# Tuning a nanobody against a Sutterella KTSC domain protein

The starting design was a nanobody modelled with all three CDR loops and part of its framework against the target, a KTSC domain-containing protein from Sutterella.

Target sequence: MKRIPIHRGGITSAGYDRTRRWLDVEFDTKRVLRAENVGSEIADRFLHSSAPHEYWKEEIEDVYTVREISAKESDEEKPAAKKSIDDLKRLFGDL

Starting nanobody: QVQLVESGGGLVQPGRSLRLSCAASGYSGTFKRMAWYRQAPGKQRELVASILETGITDYADSVKGRFTISRDNGKNTVYLQMNSLKPEDTAVYYCNVAPNEYWGQGTQVTVSS

Predicted structure:
């Protein structure tokens, strides 16, 4: 999964895999959390939020299954090639 | 203690419809998310559909246009209308709610001629 820079509210980067419905969030502490079964509309609202940490806490963290993922797991995860890239472009425009 | 009771499963022929229901008891609030998952033999459990308290829905690509999720917040009940059923929809269907991640015991749906 490719993450985009956020650098706001203690969040360094975040990415979304539409096929797997994974939203991955890297915090300034270097922890990476994965929210599972997240729909594209919620992921879009998070990624465009002016207060992403508050959105995460209020709308995602206790609503979806969230687990911490390892650096190896984060680095080795790749989106489905064309489909995931197309979904990310469609979701975020020219991100 | 929260309990989830699914109903509406059964054996049907391809092309037919079923309506699943899941009633939650023992919870005084409104769940932020209610969802249906399914698991076929030898496969991992997968999301079928979810619906948020706000009404926002999400569907697996394999069921879009055929299945409709809905909820009645006054009864803490979630529904799944399953139309144009196919043999590949055969699975145990599980109700799931959040926060606090409660699961039902499951109801069998079998689509076979």
């Amino acid at each position: 999964m490719k993450r985009i820079p956020i650098h706001r509210g203690g969040i360094t980067s975040a990415g979304y895999d539409r096929t797997r419905r994974w939203l991955d969030v890297e915090f300034d502490t270097k922890r990476v959390l994965r929210a599972e079964n997240v729909g594209s509309e919620i992921a879009d609202r998070f990624l465009h939020s002016s207060a992403p940490h508050e959105y995460w806490k209020e709308e995602i963290e206790d609503v979806y299954t969230v687990r911490e993922i390892s650096a190896k797991e984060s680095d080795e995860e790749k989106p489905a090639a064309k489909k995931s890239i197309d979904d990310l472009k469609r979701l975020f425009g020219d991100l | 203690q929260v309990q989830l009771v699914e109903s509406g499963g059964g054996l049907v022929q391809p092309g037919r419809s079923l309506r699943l229901s899941c009633a939650a008891s023992g919870y005084s609030g409104t769940f932020k998310r209610m969802a249906w998952y399914r698991q076929a033999p030898g496969k991992q459990r997968e999301l079928v559909a979810s619906i948020l308290e706000t009404g926002i829905t999400d569907y697996a690509d394999s069921v879009k246009g055929r299945f409709t999720i809905s909820r009645d917040n006054g009864k803490n009940t979630v529904y799944l209308q399953m139309n144009s059923l196919k043999p590949e929809d055969t699975a145990v269907y599980y109700c799931n709610v959040a926060p606090n991640e409660y699961w039902g015991q499951g109801t069998q749906v079998t689509v076979s001629s």

Numbering runs sequentially along each chain, without an antibody scheme. In CDR1, Lys32 and Arg33 hydrogen-bonded to the backbone of target Glu58 and Asn37, respectively. Both leaned on target Val63, and Arg33 also on Tyr64. In CDR2, Leu52 met target Ile42, Ile56 met Glu41, and Asp58 lay over Gly39 while forming a salt bridge with Arg21, which also bonded to the backbone of binder Tyr59.

In CDR3, Ala98, Pro99 and Glu101 reached target Val63, Asp62 and Thr65, respectively. Framework Tyr37 and Leu47 flanked target Asn37, and framework Lys64 sat near the like charges of target Arg18 and Arg21.

All structures and effects here were computed, and none was confirmed by experiment. Each variant was built on the baseline, the best design up to that point, and compared with it.

## Variant 1

Thr30Ile, Lys32Arg, Glu53Ser and Ala98Gly together lowered predicted affinity, so the starting design remained the baseline. Arg32 preserved the lysine's contacts and added a salt bridge to target Glu59. Gly98, lacking alanine's methyl group, lost target Val63, which may have outweighed that gain. Positions 30 and 53 had no steady contact before or after.

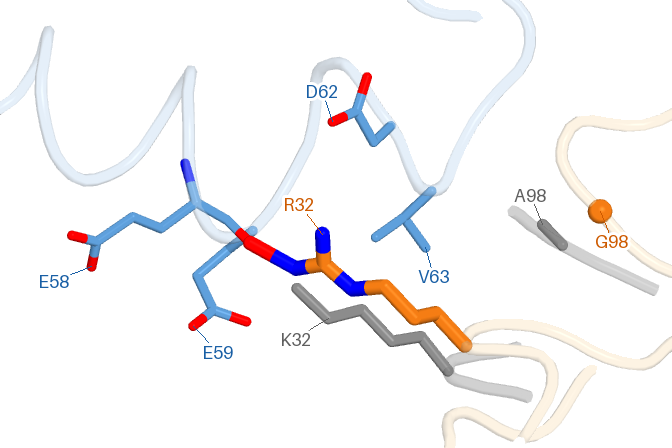
Lys32Arg and Ala98Gly near target Glu58, Glu59, Asp62 and Val63, with old side chains gray, new ones orange and target residues blue. Throughout, dashed lines are the polar contacts of just the one model drawn; the description keeps to bonds found in a majority of the models.

## Variant 2

With Lys32Tyr and Pro99Arg, predicted affinity was much lower. The complex could not be modelled confidently, so the new contacts are unknown. Tyrosine removed a flexible positive charge beside target Glu58, and arginine replaced the rigid ring against target Asp62. Either could have been responsible.

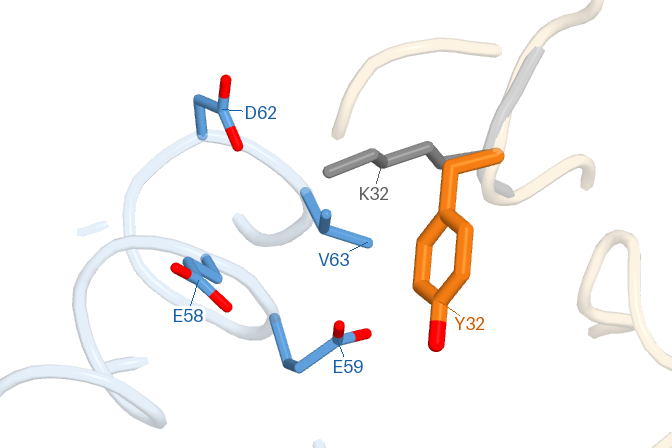
Lys32Tyr overlaid on the baseline pose, near target Glu58, Glu59, Asp62 and Val63.

## Variant 3

Arg33Asn and Ile56Asn brought a steep drop in predicted affinity, with no reliable pose. Asparagine was probably too short to span target Asn37, Val63 and Tyr64 as Arg33 had. At position 56, it put a polar amide where a hydrocarbon had rested against target Glu41.

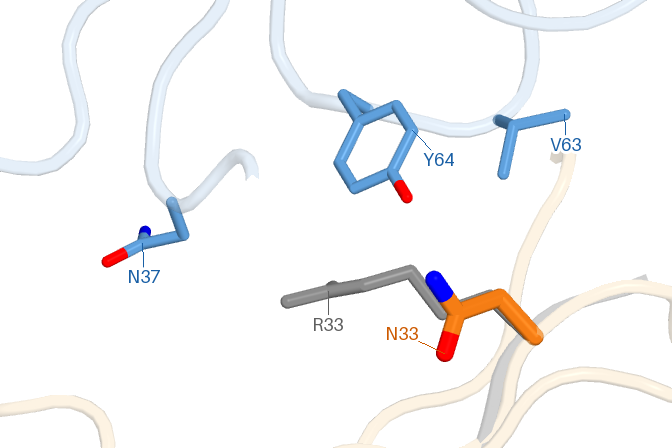
Arg33Asn on the baseline pose, with target Asn37, Val63 and Tyr64.

## Variant 4

Combining Arg33Lys, Leu52Ile, Asp58Ser and Pro99Ala left predicted affinity far lower and the placement uncertain. The first two look mild, but lysine has fewer hydrogen-bond donors than arginine, and isoleucine branches differently from leucine. Serine also removed the charge paired with target Arg21, and alanine freed the CDR3 backbone. These effects could not be separated.

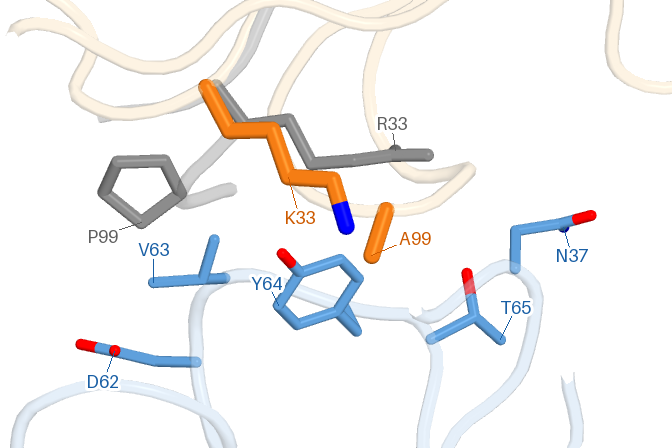
Arg33Lys and Pro99Ala on the baseline pose, among target Asn37, Asp62, Val63, Tyr64 and Thr65.

## Variant 5

For Lys32Val with Pro99His, predicted affinity fell sharply, and no convincing complex emerged. Valine's side chain cannot donate the hydrogen bond that lysine made to the backbone of target Glu58. Histidine, meanwhile, lacks the backbone constraint that may have held CDR3 against target Asp62.

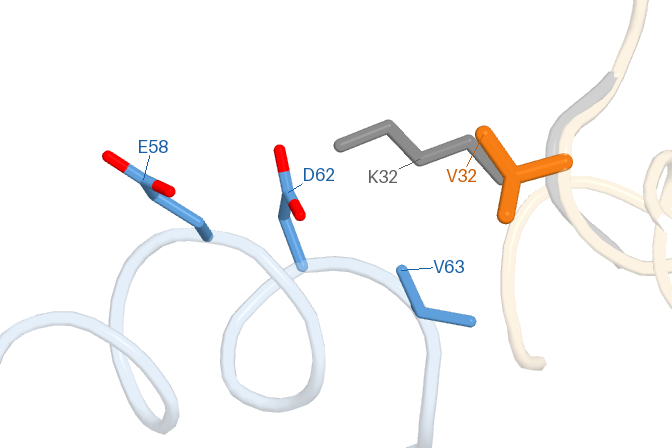
Lys32Val placed on the baseline pose, beside target Glu58, Asp62 and Val63.

## Variant 6

Glu53Lys and Thr57Ile raised predicted affinity, and both entered the baseline. Neither CDR2 position touched the target steadily, before or after. Elsewhere, binder Lys32 gained a salt bridge to target Asp62, and binder Lys64 no longer sat close to target Arg21. Trading a negative charge for a positive one might suit this largely acidic surface, but the mutated residues' own contacts do not explain the gain.

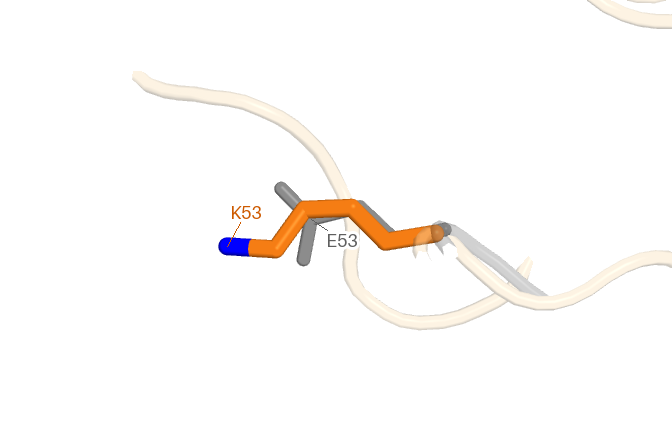
Glu53Lys, with no target residue near enough to be drawn.

## Variant 7

Leu52Tyr plus Glu101Gln gave much lower predicted affinity and was set aside. Tyr52 kept target Ile42 and added packing and a hydrogen bond with target Tyr64. Gln101 exchanged the bond to target Thr65 for one to the Val63 backbone. Binder Lys32 and Ile56 gained contacts too, but framework Tyr37 and Leu47 both lost target Asn37. The binder seems to have shifted, buying new contacts at the framework's expense.

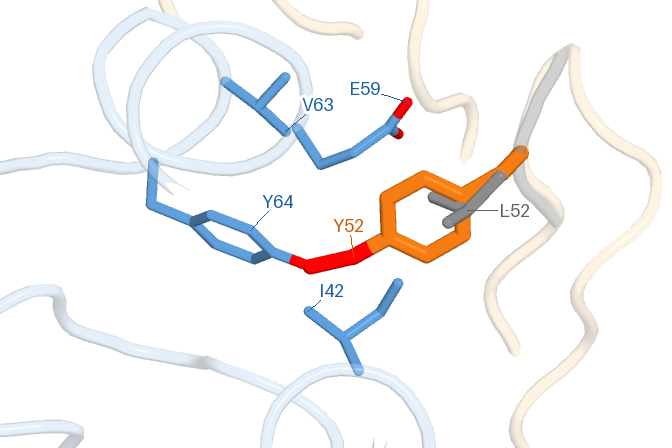
Leu52Tyr near target Ile42, Glu59, Val63 and Tyr64, with the baseline laid onto the variant's pose.

## Variant 8

When Arg33Lys was paired with Pro99Arg, predicted affinity was far lower. Lys33 still lay against target Val63 and Tyr64, and Arg99 formed a salt bridge with target Asp62, which binder Lys32 now also pressed against. However, binder Asp58 lost its packing with target Arg21 and Gly39. A new charge pair at one end apparently did not repay a looser fit at the other.

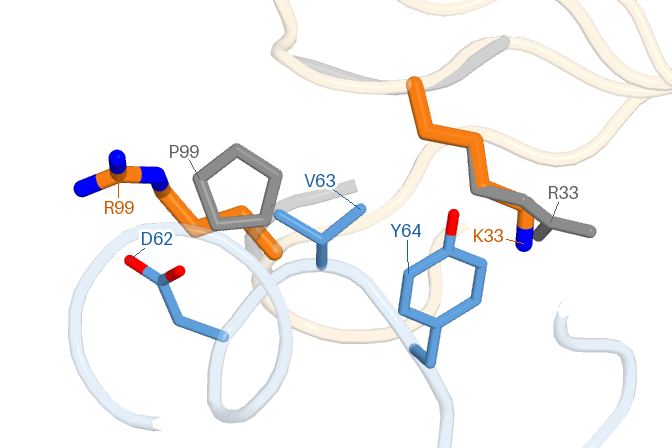
Arg33Lys and Pro99Arg by target Asp62, Val63 and Tyr64, with the baseline laid onto the variant's pose.

## Variant 9

Asp58Gly, Tyr59Phe, Pro99Ile and Asn100Arg cut predicted affinity heavily, leaving no trustworthy pose. Glycine deleted the carboxylate that had paired with target Arg21, and isoleucine replaced the proline beside target Asp62. The other two are weaker suspects, since Tyr59 had bonded through its backbone and Asn100 had no steady contact.

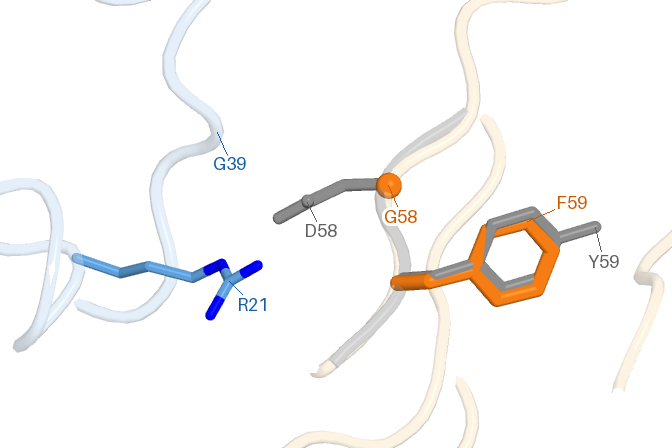
Asp58Gly and Tyr59Phe on the baseline pose, next to target Arg21 and Gly39.

## Variant 10

Predicted affinity with Ile56Glu and Pro99Asn was much lower, and the binding geometry was unresolved. In the baseline arrangement, Glu56 would face target Glu41, a likely repulsion. Asparagine would also relax the CDR3 backbone beside target Asp62.

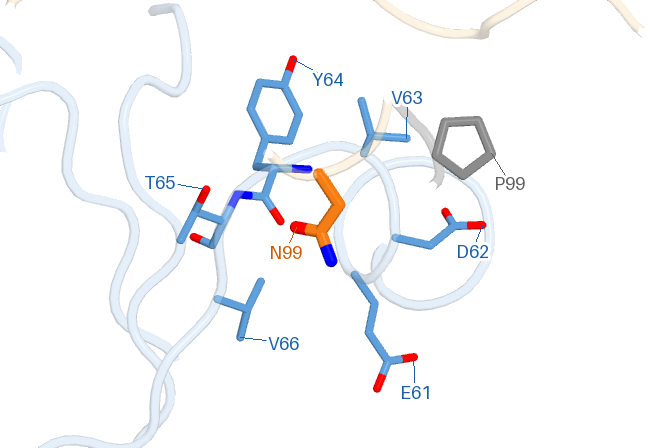
Pro99Asn on the baseline pose, alongside target Glu61 through Val66.

## Variant 11

Leu52Asp and Tyr59Val yielded lower predicted affinity, so the baseline stood. Val59 kept the backbone hydrogen bond to target Arg21, showing that this bond did not need tyrosine. Asp52 only grazed target Ile42, and a short, charged side chain is plausibly a poor partner for that hydrocarbon. At target Asn37, binder Tyr37 lost its hydrogen bond while binder Arg33 gained one to the backbone.

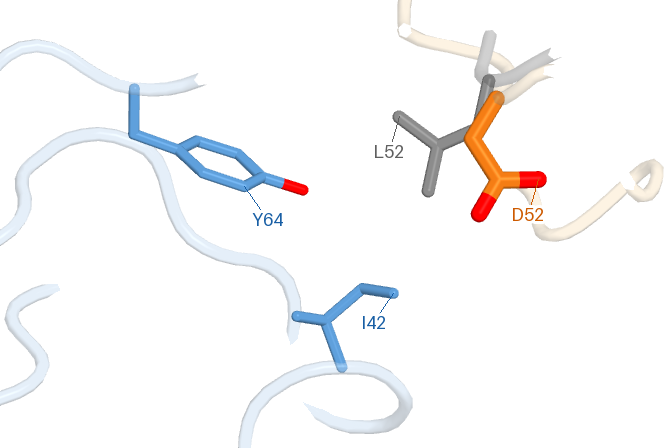
Leu52Asp near target Ile42 and Tyr64.

## Variant 12

Arg33Val with Ile56Phe reduced predicted affinity greatly, and the nanobody found no dependable position. Valine probably lacked the reach to cover target Val63 and Tyr64. Phenylalanine kept position 56 hydrophobic, but its broad ring may have fitted poorly against target Glu41.

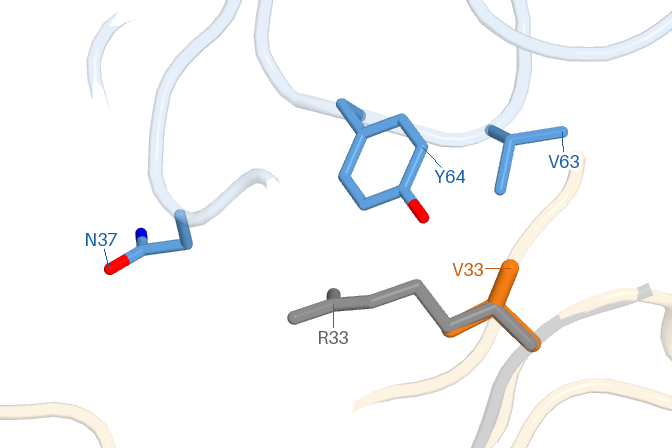
Arg33Val overlaid on the baseline pose, with target Asn37, Val63 and Tyr64.

## Variant 13

Lys32Arg, Lys53Ser, Ile56Thr and Ala98Gly sent predicted affinity far lower, with no credible pose. Arg32, Ser53 and Gly98 had appeared together in variant 1 at a smaller cost. This time serine removed the newly adopted lysine, and threonine shrank the nonpolar surface facing target Glu41. Either difference might have deepened the loss.

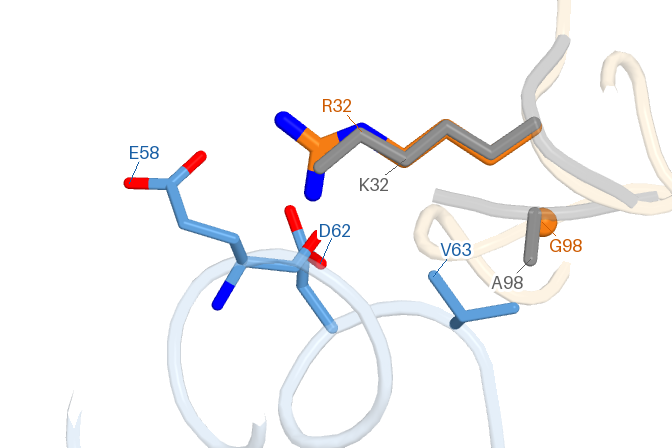
Lys32Arg and Ala98Gly on the baseline pose, near target Glu58, Asp62 and Val63.

## Variant 14

With Ile56Val and Pro99Glu came a large fall in predicted affinity and an ill-defined complex. Valine trimmed just one carbon from the side chain meeting target Glu41. Glutamate was the more drastic change, removing proline's ring and presumably setting a negative charge against target Asp62.

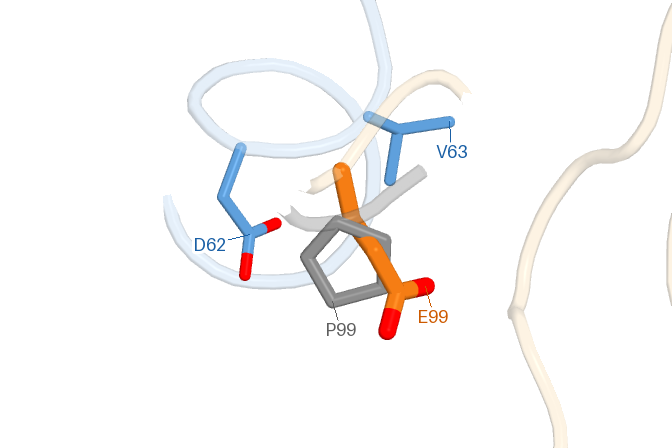
Pro99Glu placed on the baseline pose, beside target Asp62 and Val63.

## Variant 15

Thr30Pro and Asp58Asn made predicted affinity much lower, and no pose could be trusted. Asparagine nearly matches aspartate in shape but cannot form a salt bridge with target Arg21, which suggests the charge mattered. Still, although Thr30 had no steady contact, proline there could have distorted CDR1.

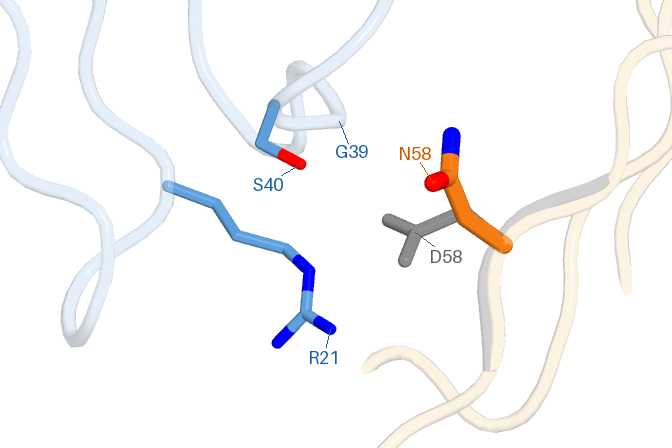
Asp58Asn on the baseline pose, by target Arg21, Gly39 and Ser40.

## Variant 16

Under Lys32Ser, Ile56Trp, Asp58Glu and Tyr59Ser, predicted affinity dropped a long way, without a well-defined complex. Serine removed the charge through which Lys32 had paired with target Asp62. Glu58 kept the binder's negative charge, but its extra length and tryptophan's bulk may have crowded target Gly39 and Glu41. Ser59 could in principle have kept its backbone bond.

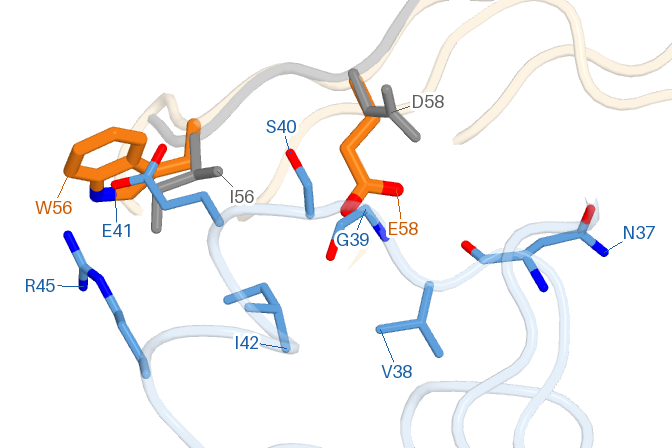
Asp58Glu and Ile56Trp on the baseline pose, along target Asn37 through Ile42 and Arg45.

## Variant 17

Arg33His, Leu52Pro, Pro99Phe and Asn100Gln resulted in far lower predicted affinity and an uncertain docking. Histidine shortened the side chain covering target Val63 and Tyr64. Proline could have bent CDR2 away from target Ile42, while CDR3 lost its own proline beside target Asp62. Any of these might have sufficed.

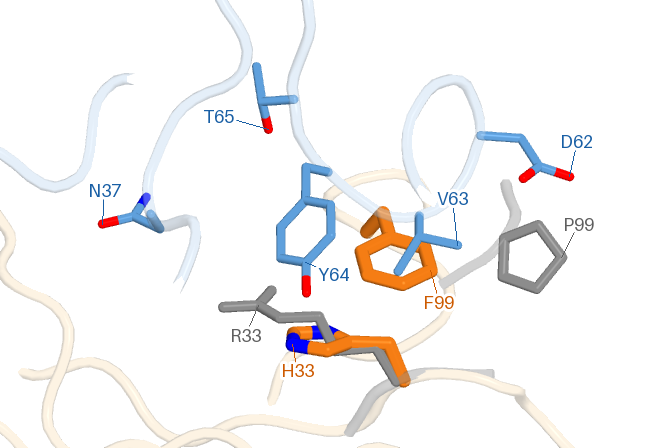
Arg33His and Pro99Phe on the baseline pose, among target Asn37, Asp62, Val63, Tyr64 and Thr65.

## Variant 18

Ser28Thr, Leu52Met, Thr54Asp and Asn100Gly gave higher predicted affinity, and all four joined the baseline. Where Thr54 had no steady contact, Asp54 formed a salt bridge with target Arg45, which binder Ile56 now also touched. Flexible, nonpolar Met52 kept target Ile42. Gly100 just brushed target Asp62, and position 28 still had no steady partner.

At target Asn37, binder Arg33 regained its bond to the backbone and binder Tyr37 lost its hydrogen bond. The new salt bridge is an appealing explanation for the gain, though it was never tested alone.

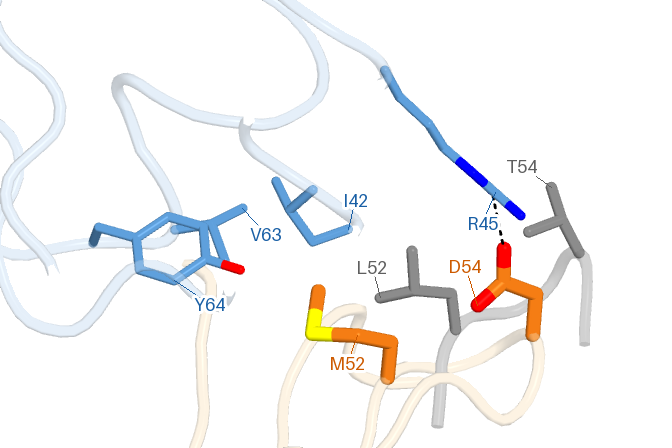
Leu52Met and Thr54Asp, with target Ile42, Arg45, Val63 and Tyr64.

## Variant 19

Lys32Arg, Ile56Val, Asp58Trp and Pro99Asn left predicted affinity much lower, with no reliable structure for the complex. Tryptophan replaced the acid paired with target Arg21, valine offered less surface to target Glu41 and Arg45, and position 99 lost its ring. Arg32 had held its contacts in variant 1, making it a less obvious cause.

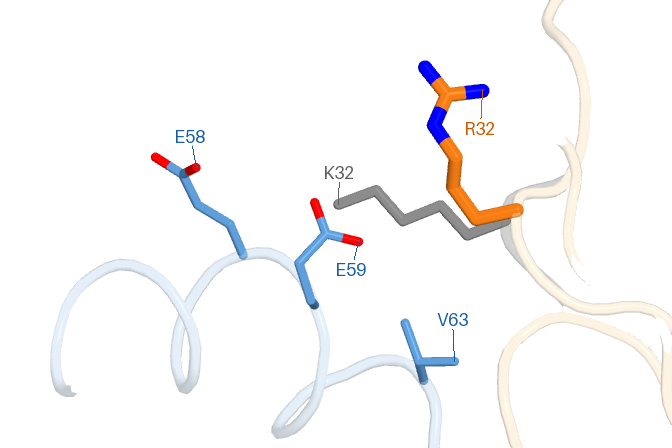
Lys32Arg on the baseline pose, near target Glu58, Glu59 and Val63.

## The resulting design

The best design was variant 18, carrying Ser28Thr, Leu52Met, Glu53Lys, Thr54Asp, Thr57Ile and Asn100Gly. Its predicted affinity was far higher than the starting design's, and its interface was modelled with moderate confidence.

Final nanobody: QVQLVESGGGLVQPGRSLRLSCAASGYTGTFKRMAWYRQAPGKQRELVASIMKDGIIDYADSVKGRFTISRDNGKNTVYLQMNSLKPEDTAVYYCNVAPGEYWGQGTQVTVSS

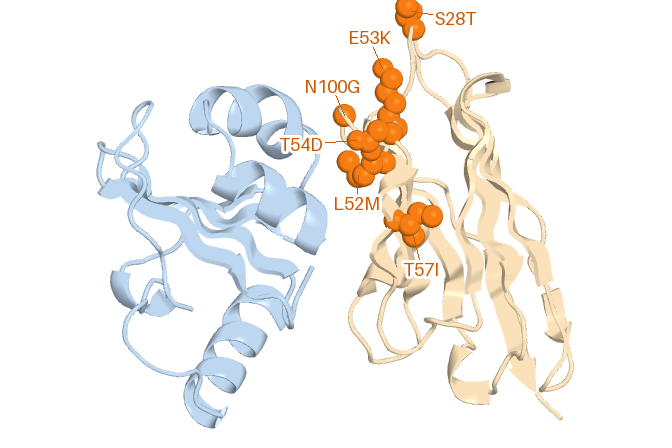
The whole final complex, with the target pale blue, the binder pale orange and side chains that differ from the start as orange spheres.

## What this target wants

Because mutations always came in groups, each preference is an inference. The predictions favored long, positive side chains in CDR1: Lys32 to reach the backbone of target Glu58, and Arg33 to span target Asn37, Val63 and Tyr64. In CDR3 they favored compact Ala98 and Pro99 against target Val63 and Asp62, while framework Tyr37 and Leu47 stayed against target Asn37.

In CDR2, they favored aspartates at 54 and 58 to pair with target Arg45 and Arg21, and the backbone of position 59 bonded to Arg21. Position 52 suited a flexible aliphatic residue, methionine or leucine, against target Ile42, and position 56 suited isoleucine against target Glu41 and Arg45.

The predictions argued against placing acids opposite target Glu41 or Asp62, putting a charge against Ile42, or adding contacts while loosening existing ones. Every variant that replaced binder Lys32, Arg33, Ile56, Asp58 or Pro99 had lower predicted affinity, even with conservative substitutions. Both gains preserved that core and came mostly through changes at positions that had lacked steady contact with the target.